# Tuning an antibody against a Rhodococcus ANTAR protein

The target was an ANTAR domain-containing protein from Rhodococcus sp. NBC_00297, and the sequence used may represent just one domain. The site comprised a largely hydrophobic helical surface, an adjoining acidic loop and the target's C-terminal tail.

Target sequence: MSQHQPADSPDDTKQAARLRSALDHRRIEAMAVGIVMVIDDVGILEATARIAADAQRQGMDIHALAATICHTRIYP

The binder was an antibody Fv with the following starting chains: VH: EVQLLQSGAELVRPGALVKLSCKASGFTITNYFMHWVKQRPEQGLEWFGWIYPKLGTTIYDPKFQGKASITADTSSNTAYLQLSSLTSEDTAVYYCAGSGGGGIPAAYWGQGTSVTVSS VL: DVLMTQTPLSLPVSLGDQASISCRSSQSLLRRNGNNALEWYLQKPGQSPKLLIYKASNRASGVPDRFSGSGSGTDFTLKISRVEAEDLGVYYCFQFRQAPGTFGGGTKLEIK

Predicted structure:
């Protein structure tokens, strides 16, 4: 007789955390795309490409660049 | 032919919650930035925030975070602004406006919704 | 936040006058592609704002050619070559070179 068993397993807790992190990454990256679209006067595909290219050029993780864009609200 | 039609005037008491609507016709809001702009009586315009429904993302002026919640329903082609914990500072006309991606300016404006918060 | 300063705050005119309204931003509004993230709006009494100028100098559809916008970077001007009665109201500049978007404080164009 157990209570709370399905949600308390160490593997289930790990998987839930990974899912939450992946969803947060997608949200932050999408927000950065929207910011770049308006700031740079470009469409969604071009904004996405600019973020990816800038991350590659700077040797940065794309998520880290996206988070910086969202935090600073600046995209030179 | 293009129109943003906003919901009617609201007279509410302090501490209440109100949800304003902005229904688009003549274009689909999915690919538009749907902005909300506040104008207090005898005052200028303040940009509140936007939603971009295609990506499901919102941006707020930090001054209005926690006060406002901007949402959209693409099936009804409608954007919403919810205001919570209303005070006299929230008495204003609220406009919605639509701008396209790629730097297309806010060419489409709703007629405004007057919100009056009185004790 | 980018501060948008408009001058004058009030601009009394006679019909037929030339009018000039200034907008200065605390940071450059110039984009990589060479346009400026600067718009001009007119709000007539009792009405919603109406877009006049975008990208600093482009007239919006249906806007008469007596309206012209100029400037780049941090200094922008809206000119009206011959003021008509329907031009009266409050003019706002607006930027979205960075979030949050910000409006200028407004310039009221009114009859002397």
């Amino acid at each position: 007789m157990s209570q709370h068993q399905p949600a308390d397993s160490p593997d289930d807790t790990k998987q839930a955390a990974r899912l939450r992190s992946a969803l947060d990454h997608r949200r932050i990256e999408a927000m950065a795309v929207g910011i770049v679209m308006v700031i740079d006067d470009v469409g969604i595909l071009e904004a996405t490409a600019r973020i990816a290219a800038d991350a590659q050029r700077q040797g940065m993780d794309i998520h880290a660049l996206a988070a910086t864009i969202c935090h600073t609200r600046i995209y030179p | 032919e293009v129109q943003l039609l906003q919901s009617g005037a609201e007279l509410v008491r302090p501490g209440a919650l109100v949800k304003l609507s902005c229904k688009a016709s003549g274009f689909t809001i999915t690919n538009y930035f749907m902005h909300w702009v506040k104008q207090r009586p005898e005052q200028g315009l303040e940009w509140f925030g936007w939603i971009y429904p295609k990506l499901g993302t919102t941006i707020y002026d930090p001054k209005f975070q926690g006060k406002a919640s901007i949402t959209a329903d693409t099936s009804s082609n409608t954007a919403y602004l919810q205001l919570s914990s209303l005070t006299s500072e929230d008495t204003a006309v609220y406009y919605c406006a639509g701008s396209g991606g790629g730097g297309i300016p806010a060419a489409y404006w709703g007629q405004g919704t007057s919100v009056t918060v009185s004790s | 936040d980018v501060l948008m300063t408009q001058t004058p705050l009030s601009l009394p005119v006679s019909l037929g006058d030339q009018a000039s309204i200034s907008c200065r931003s605390s940071q450059s509004l110039l984009r990589r592609n060479g346009n400026n993230a600067l718009e001009w709006y007119l709000q007539k009494p009792g009405q919603s704002p109406k877009l006049l100028i975008y990208k600093a100098s482009n007239r919006a559809s249906g806007v008469p050619d007596r309206f012209s916008g100029s400037g780049s970077g941090t200094d922008f001007t809206l000119k009206i070559s011959r003021v008509e009665a329907e031009d009266l109201g409050v003019y706002y500049c607006f930027q979205f070179r960075q979030a949050p978007g910000t409006f200028g404080g407004g310039t009221k164009l009114e009859i002397k």

Residues are numbered sequentially along each chain, without an antibody numbering scheme. Binder residues are labelled heavy or light, and all others belong to the target. All structures and binding effects came from computer models, and none was measured. Each round tested a substitution in the working design, the best so far, and carried it forward only if predicted binding improved.

## 1. Light Arg31 to Gly

After light Arg31 was changed to Gly, the binder was predicted to hold the target more loosely than the working design did. This CDR-L1 arginine had hydrogen-bonded to the backbone of Val38 and Ile39, lain against Ile39, Asp40 and Asp41, and formed a salt bridge with Asp41. The variant could not be placed reliably. Glycine has no side chain, so it probably gave up both the reach and the charge that suited this acidic loop.

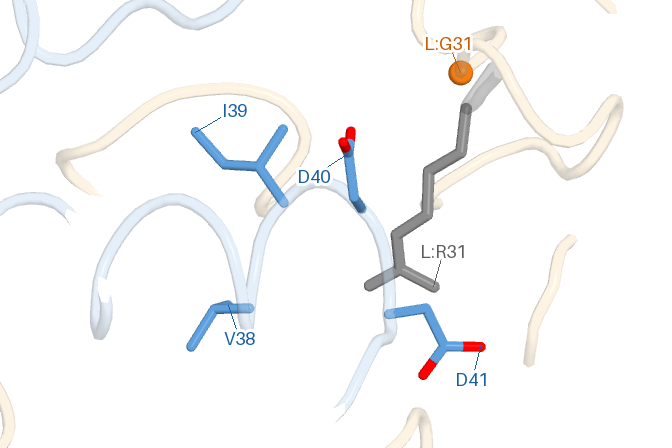
Light Arg31 to Gly near Val38, Ile39, Asp40 and Asp41, with the old side chain gray, the new one orange and target residues blue in all close-ups. In every panel, a dashed line is a polar contact in that particular model; the description keeps to bonds found in a majority of the models.

## 2. Heavy Gly102 to Tyr

Changing heavy Gly102 to Tyr was expected to weaken the complex. The glycine, in CDR-H3, had made a backbone-to-backbone hydrogen bond with Val42, whereas the variant's position was uncertain. Such a bond requires the main chains to approach closely, which a bulky ring may have prevented.

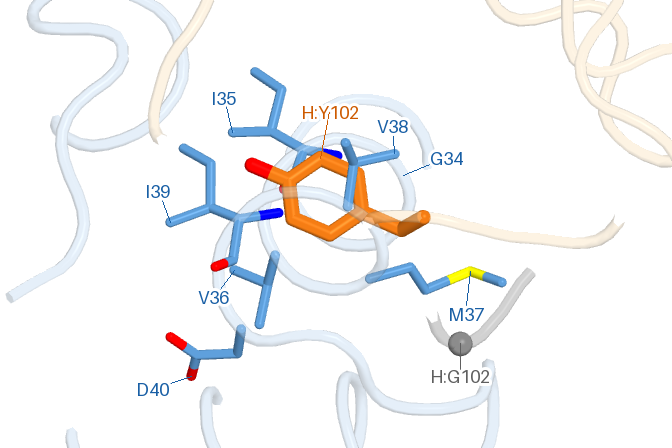
Heavy Gly102 to Tyr, laid onto the earlier design's pose, beside target residues Gly34 through Asp40.

## 3. Light Gln98 to Phe

Predicted binding worsened with light Gln98 changed to Phe. The glutamine, in CDR-L3, had rested against Ile74 in the target's tail. A hydrophobic ring might seem a natural partner for isoleucine, but no dependable arrangement emerged. Phenylalanine may have been too broad and rigid for this spot.

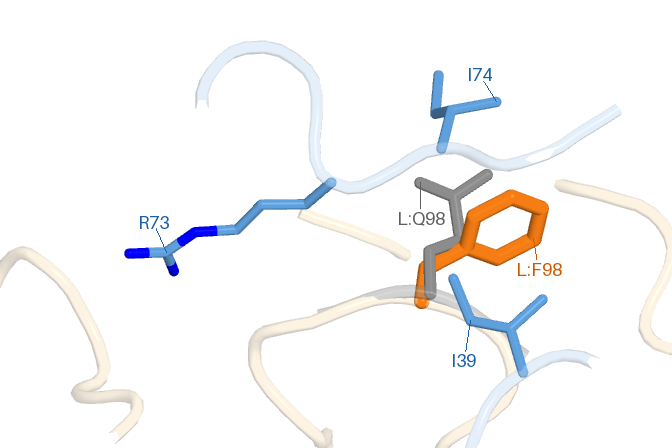
Light Gln98 to Phe, with Ile39, Arg73 and Ile74.

## 4. Heavy Gly101 to Ala

In predicted binding, the heavy Gly101 to Ala variant was essentially unchanged. This CDR-H3 glycine had only grazed Met37 and Val42, and alanine grazed Met37 alone. There was apparently room for a methyl group, but little for it to gain, and glycine stayed.

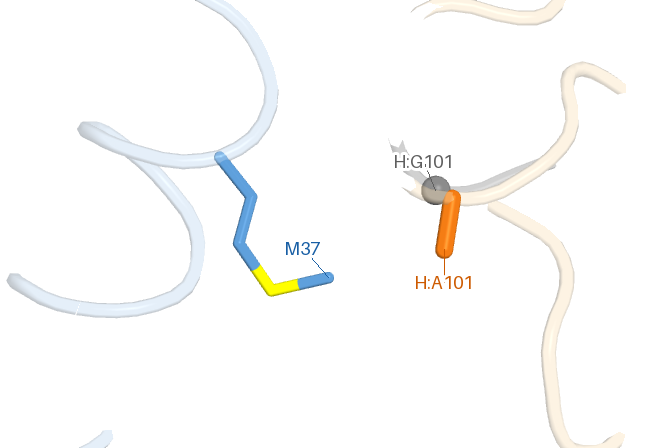
Heavy Gly101 to Ala beside Met37.

## 5. Heavy Thr57 to Asn

The heavy Thr57 to Asn variant had lower predicted affinity than the working design. Threonine, in CDR-H2, had sat against Ala30 and Met31 on the helix. The variant had no well-defined placement, so any explanation is tentative, but asparagine's longer, more polar side chain may have fitted poorly so close to the helix.

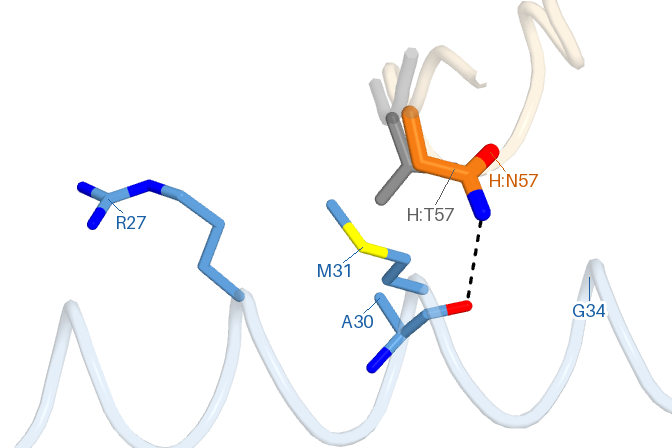
Heavy Thr57 to Asn, with Arg27, Ala30, Met31 and Gly34.

## 6. Heavy Tyr52 to Arg

When heavy Tyr52 was changed to Arg, the modelled complex was about as tight as before. The CDR-H2 tyrosine had leaned on Met37, while arginine only brushed Ala30, Gly34, Met37 and Ile44. Heavy Lys54 also lost its contact with Ile44, and heavy Leu55 lost those with Ala30 and Val33. The contacts did not explain why these losses cost so little. Tyrosine was retained.

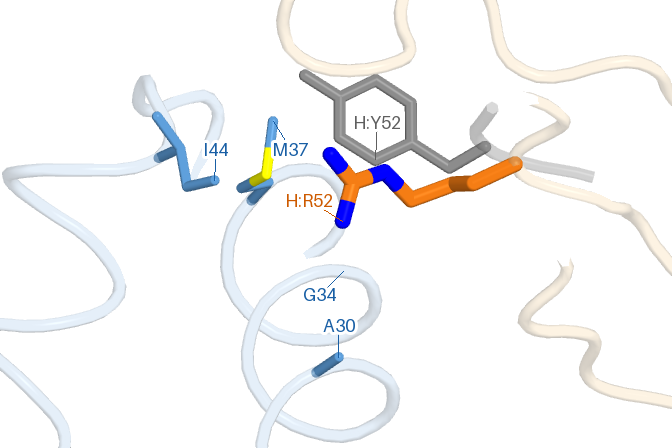
Heavy Tyr52 to Arg, with Ala30, Gly34, Met37 and Ile44.

## 7. Heavy Leu55 to Asp

With heavy Leu55 changed to Asp, the binder was predicted to hold on about as tightly as the working design. Leucine had covered Ala30, Val33 and Ile44, but aspartate made only glancing contact with Ala30. Heavy Tyr52 came away from Met37, and heavy Lys54 from Ile44. Together with round 6, this suggested that the hydrophobic contacts at the tip of CDR-H2 contributed less than their appearance implied. Leucine remained in place.

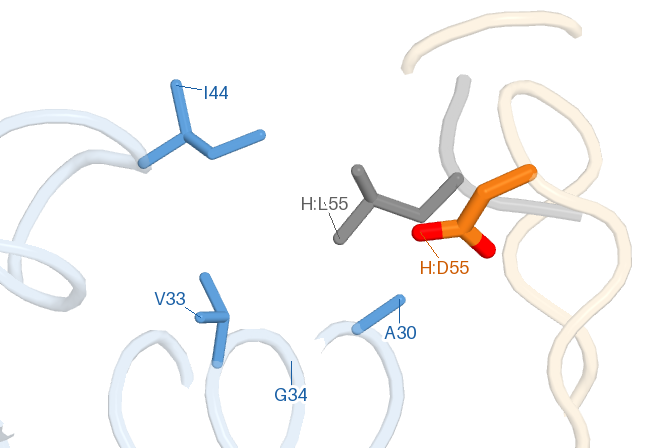
Heavy Leu55 to Asp, with Ala30, Val33, Gly34 and Ile44.

## 8. Heavy Tyr52 to Phe

Changing heavy Tyr52 to Phe was expected to leave the strength of the complex about the same. Phenylalanine lay against Met37 just as tyrosine had, so the hydroxyl seemed dispensable. Since arginine had also been tolerated, even the ring did not appear essential. The working design kept tyrosine.

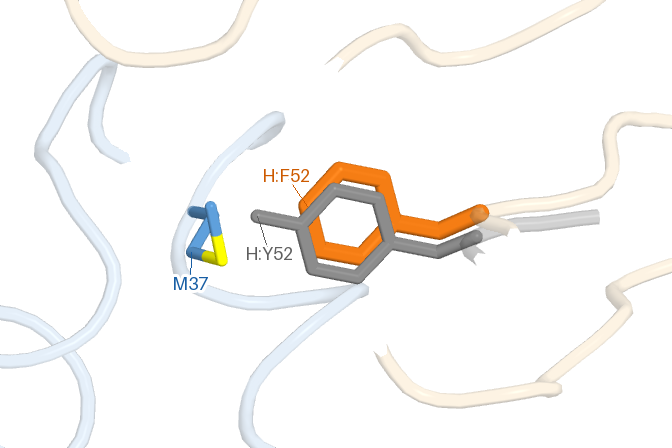
Heavy Tyr52 to Phe beside Met37.

## 9. Heavy Phe33 to Leu

Computed binding worsened with heavy Phe33 changed to Leu. The CDR-H1 ring had spread across Gly34, Met37 and Val38, and without it the binding arrangement was unresolved. A glycine in a helix leaves a shallow hollow that a flat ring can cover. Leucine is also hydrophobic, but probably lacked the size and shape for this patch.

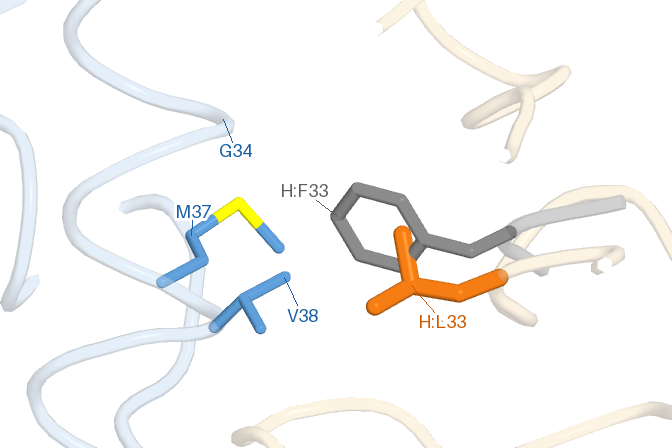
Heavy Phe33 to Leu, with Gly34, Met37 and Val38.

## 10. Heavy Gly103 to Asn

The heavy Gly103 to Asn variant was impaired in predicted binding. This CDR-H3 glycine had only skimmed Met37 and Asp41, yet the variant could not be positioned with confidence. Such faint contacts did not account for the result, although the loop may have needed glycine's small size or backbone freedom.

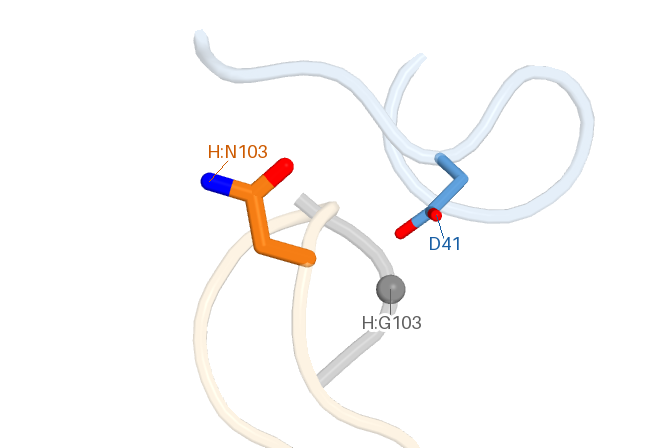
Heavy Gly103 to Asn near Asp41.

## 11. Light Arg97 to Thr

For light Arg97 to Thr, predicted affinity was lower than the working design's. The CDR-L3 arginine had hydrogen-bonded to the backbone of Tyr75 and Pro76, at the very end of the target. No trustworthy model of the variant complex emerged. Threonine can also donate a hydrogen bond, but was probably too short to reach these partners.

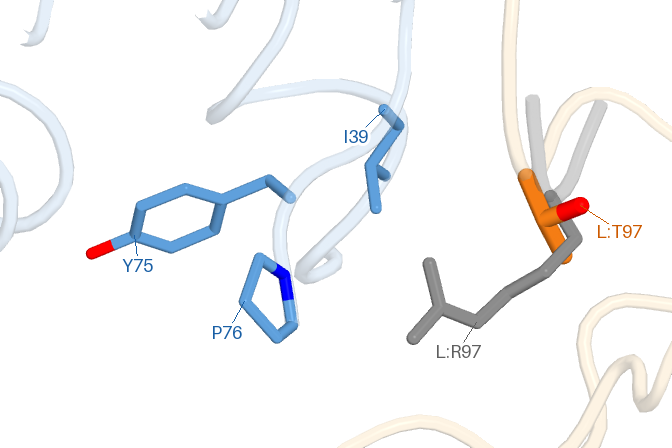
Light Arg97 to Thr, with Ile39, Tyr75 and Pro76.

## 12. Heavy Thr57 to Ser

When heavy Thr57 was changed to Ser, the predicted complex was tighter, and this variant became the working design. Threonine had rested against Ala30 and Met31, whereas serine sat against Ala30 and hydrogen-bonded to its backbone. Removing the methyl group may have let the hydroxyl approach the helix, a preference for small size that would also fit the asparagine result. The gain came even though heavy Leu55 lost contact with Ala30 and light Arg31 lost its salt bridge with Asp41.

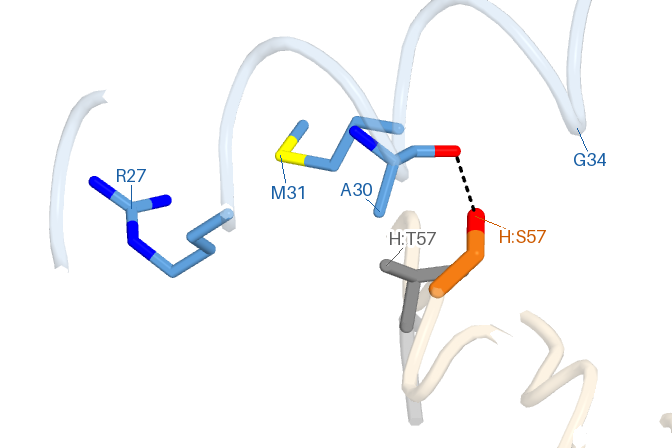
Heavy Thr57 to Ser, with Arg27, Ala30, Met31 and Gly34.

## 13. Light Arg97 to Val

After light Arg97 was changed to Val, the binder was predicted to hold the target far more loosely than the working design did. By now the arginine lay along Ile39 and hydrogen-bonded to the backbone of Tyr75. The valine variant had no credible placement. Both short, branched replacements had fared worse, one polar and one not, suggesting a need for arginine's length and hydrogen-bonding tip.

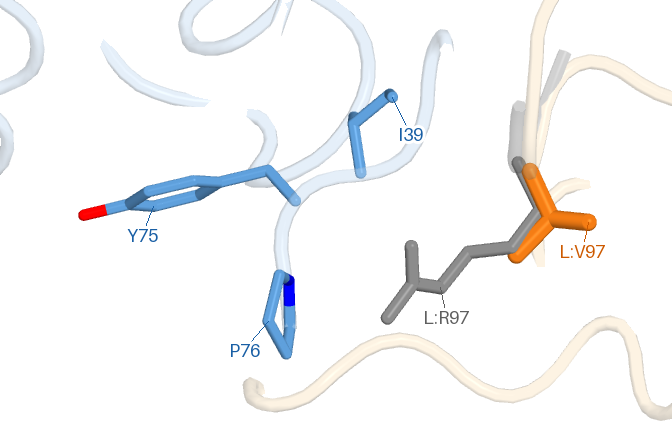
Light Arg97 to Val, with Ile39, Tyr75 and Pro76.

## 14. Light Phe96 to Tyr

Changing light Phe96 to Tyr was expected to weaken the complex greatly. The CDR-L3 phenylalanine had pressed against Val38, and the variant's binding geometry remained uncertain. Tyrosine adds only a hydroxyl, but that group may have crowded the contact or been buried without a partner. The same chemical difference had hardly mattered at heavy position 52, so the surroundings were probably decisive.

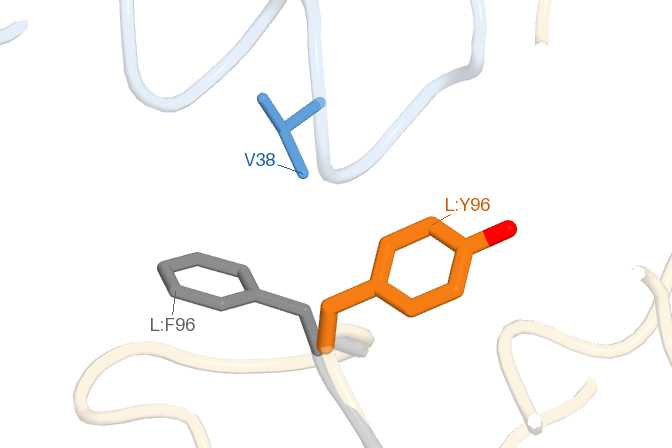
Light Phe96 to Tyr, laid onto the earlier design's pose, beside Val38.

## 15. Light Arg31 to Phe

Modelled binding worsened sharply with light Arg31 changed to Phe. Although its salt bridge was gone, arginine had still hydrogen-bonded to the backbone of Val38 and Ile39 and lain against Ile39, Asp40 and Asp41. The variant could not be located reliably on the target. Phenylalanine supplied the bulk that glycine lacked, but neither has side-chain donors or a positive charge, which were probably what this loop required.

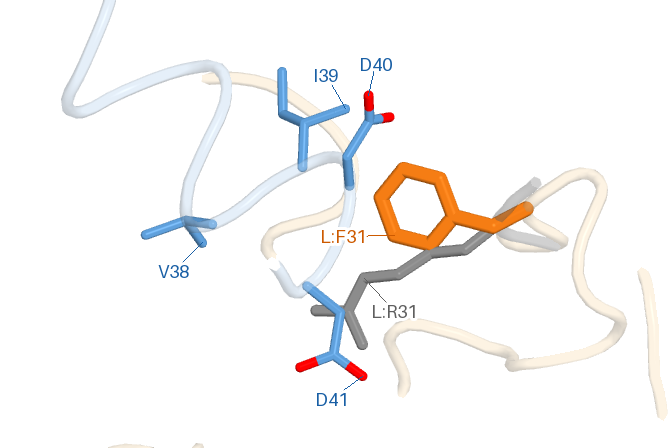
Light Arg31 to Phe, laid onto the earlier design's pose, with Val38, Ile39, Asp40 and Asp41.

## 16. Light Pro100 to Thr

The light Pro100 to Thr variant was greatly improved in predicted binding and became the working design. Both residues made only marginal contact with Arg73, so the benefit was probably indirect. Nearby in CDR-L3, light Arg97 gained a hydrogen bond to the backbone of Ile39, and light Ala99 settled against Ile35. Meanwhile heavy Phe33 lost contact with Gly34, heavy Trp50 lost contact with Ile35, and heavy Ser57 lost its hydrogen bond to Ala30. Proline restricts the backbone, and replacing it may have freed the loop to fit the helix better.

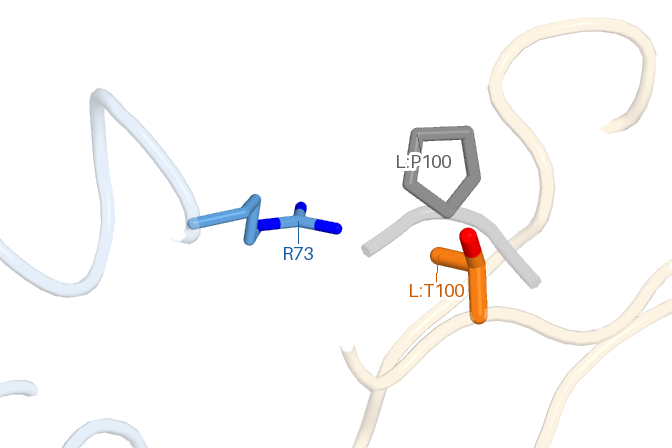
Light Pro100 to Thr near Arg73.

## 17. Heavy Phe33 to Leu

Heavy Phe33 to Leu, tested in the updated working design, gave lower predicted affinity. Phenylalanine had covered Met37 and Val38, while leucine only just reached Val38. This supported the inference from round 9 that leucine was too small for the patch, and phenylalanine was kept.

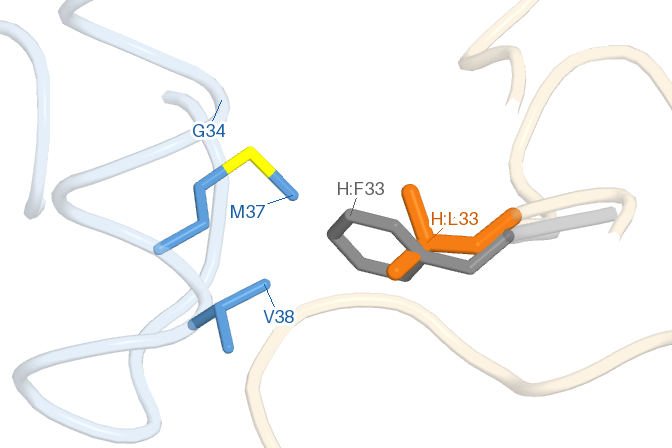
Heavy Phe33 to Leu, with Gly34, Met37 and Val38.

## What the target wants from a binder

The best design combined heavy Thr57 to Ser with light Pro100 to Thr. It was predicted to bind far better than the starting design, although its modelled interface was only moderately certain.

Final sequences: VH: EVQLLQSGAELVRPGALVKLSCKASGFTITNYFMHWVKQRPEQGLEWFGWIYPKLGSTIYDPKFQGKASITADTSSNTAYLQLSSLTSEDTAVYYCAGSGGGGIPAAYWGQGTSVTVSS VL: DVLMTQTPLSLPVSLGDQASISCRSSQSLLRRNGNNALEWYLQKPGQSPKLLIYKASNRASGVPDRFSGSGSGTDFTLKISRVEAEDLGVYYCFQFRQATGTFGGGTKLEIK

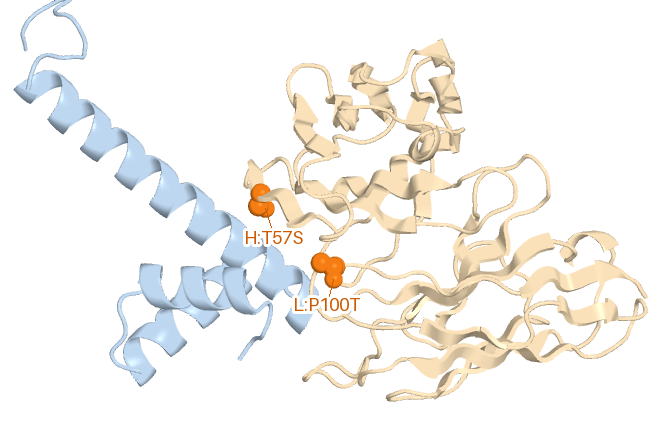
The whole final complex, with the target pale blue, the binder pale orange and the side chains that differ from the start shown as orange spheres.

The predictions favored phenylalanine on the hydrophobic helix, with heavy Phe33 over Met37 and Val38 and light Phe96 against Val38. They also favored long, positively charged hydrogen-bond donors where that helix gives way to the acidic loop: light Arg31 reached the backbone of Val38 and Ile39, and light Arg97 that of Ile39. Light Arg32 formed a salt bridge with Asp40, and light Asn33, Asn35 and Lys55 engaged Asp41, though none of these was tested by substitution.

Elsewhere, the predictions favored a small serine at heavy 57, threonine over proline at light 100, and glycine at heavy 102 and 103. Heavy 52, 55 and 101 tolerated the substitutions tried without benefiting. The models argued against replacing light Arg31 or Arg97 with short or nonpolar residues, shrinking heavy Phe33, adding a hydroxyl to light Phe96, or adding bulk at heavy 57, 102 and 103 or light 98.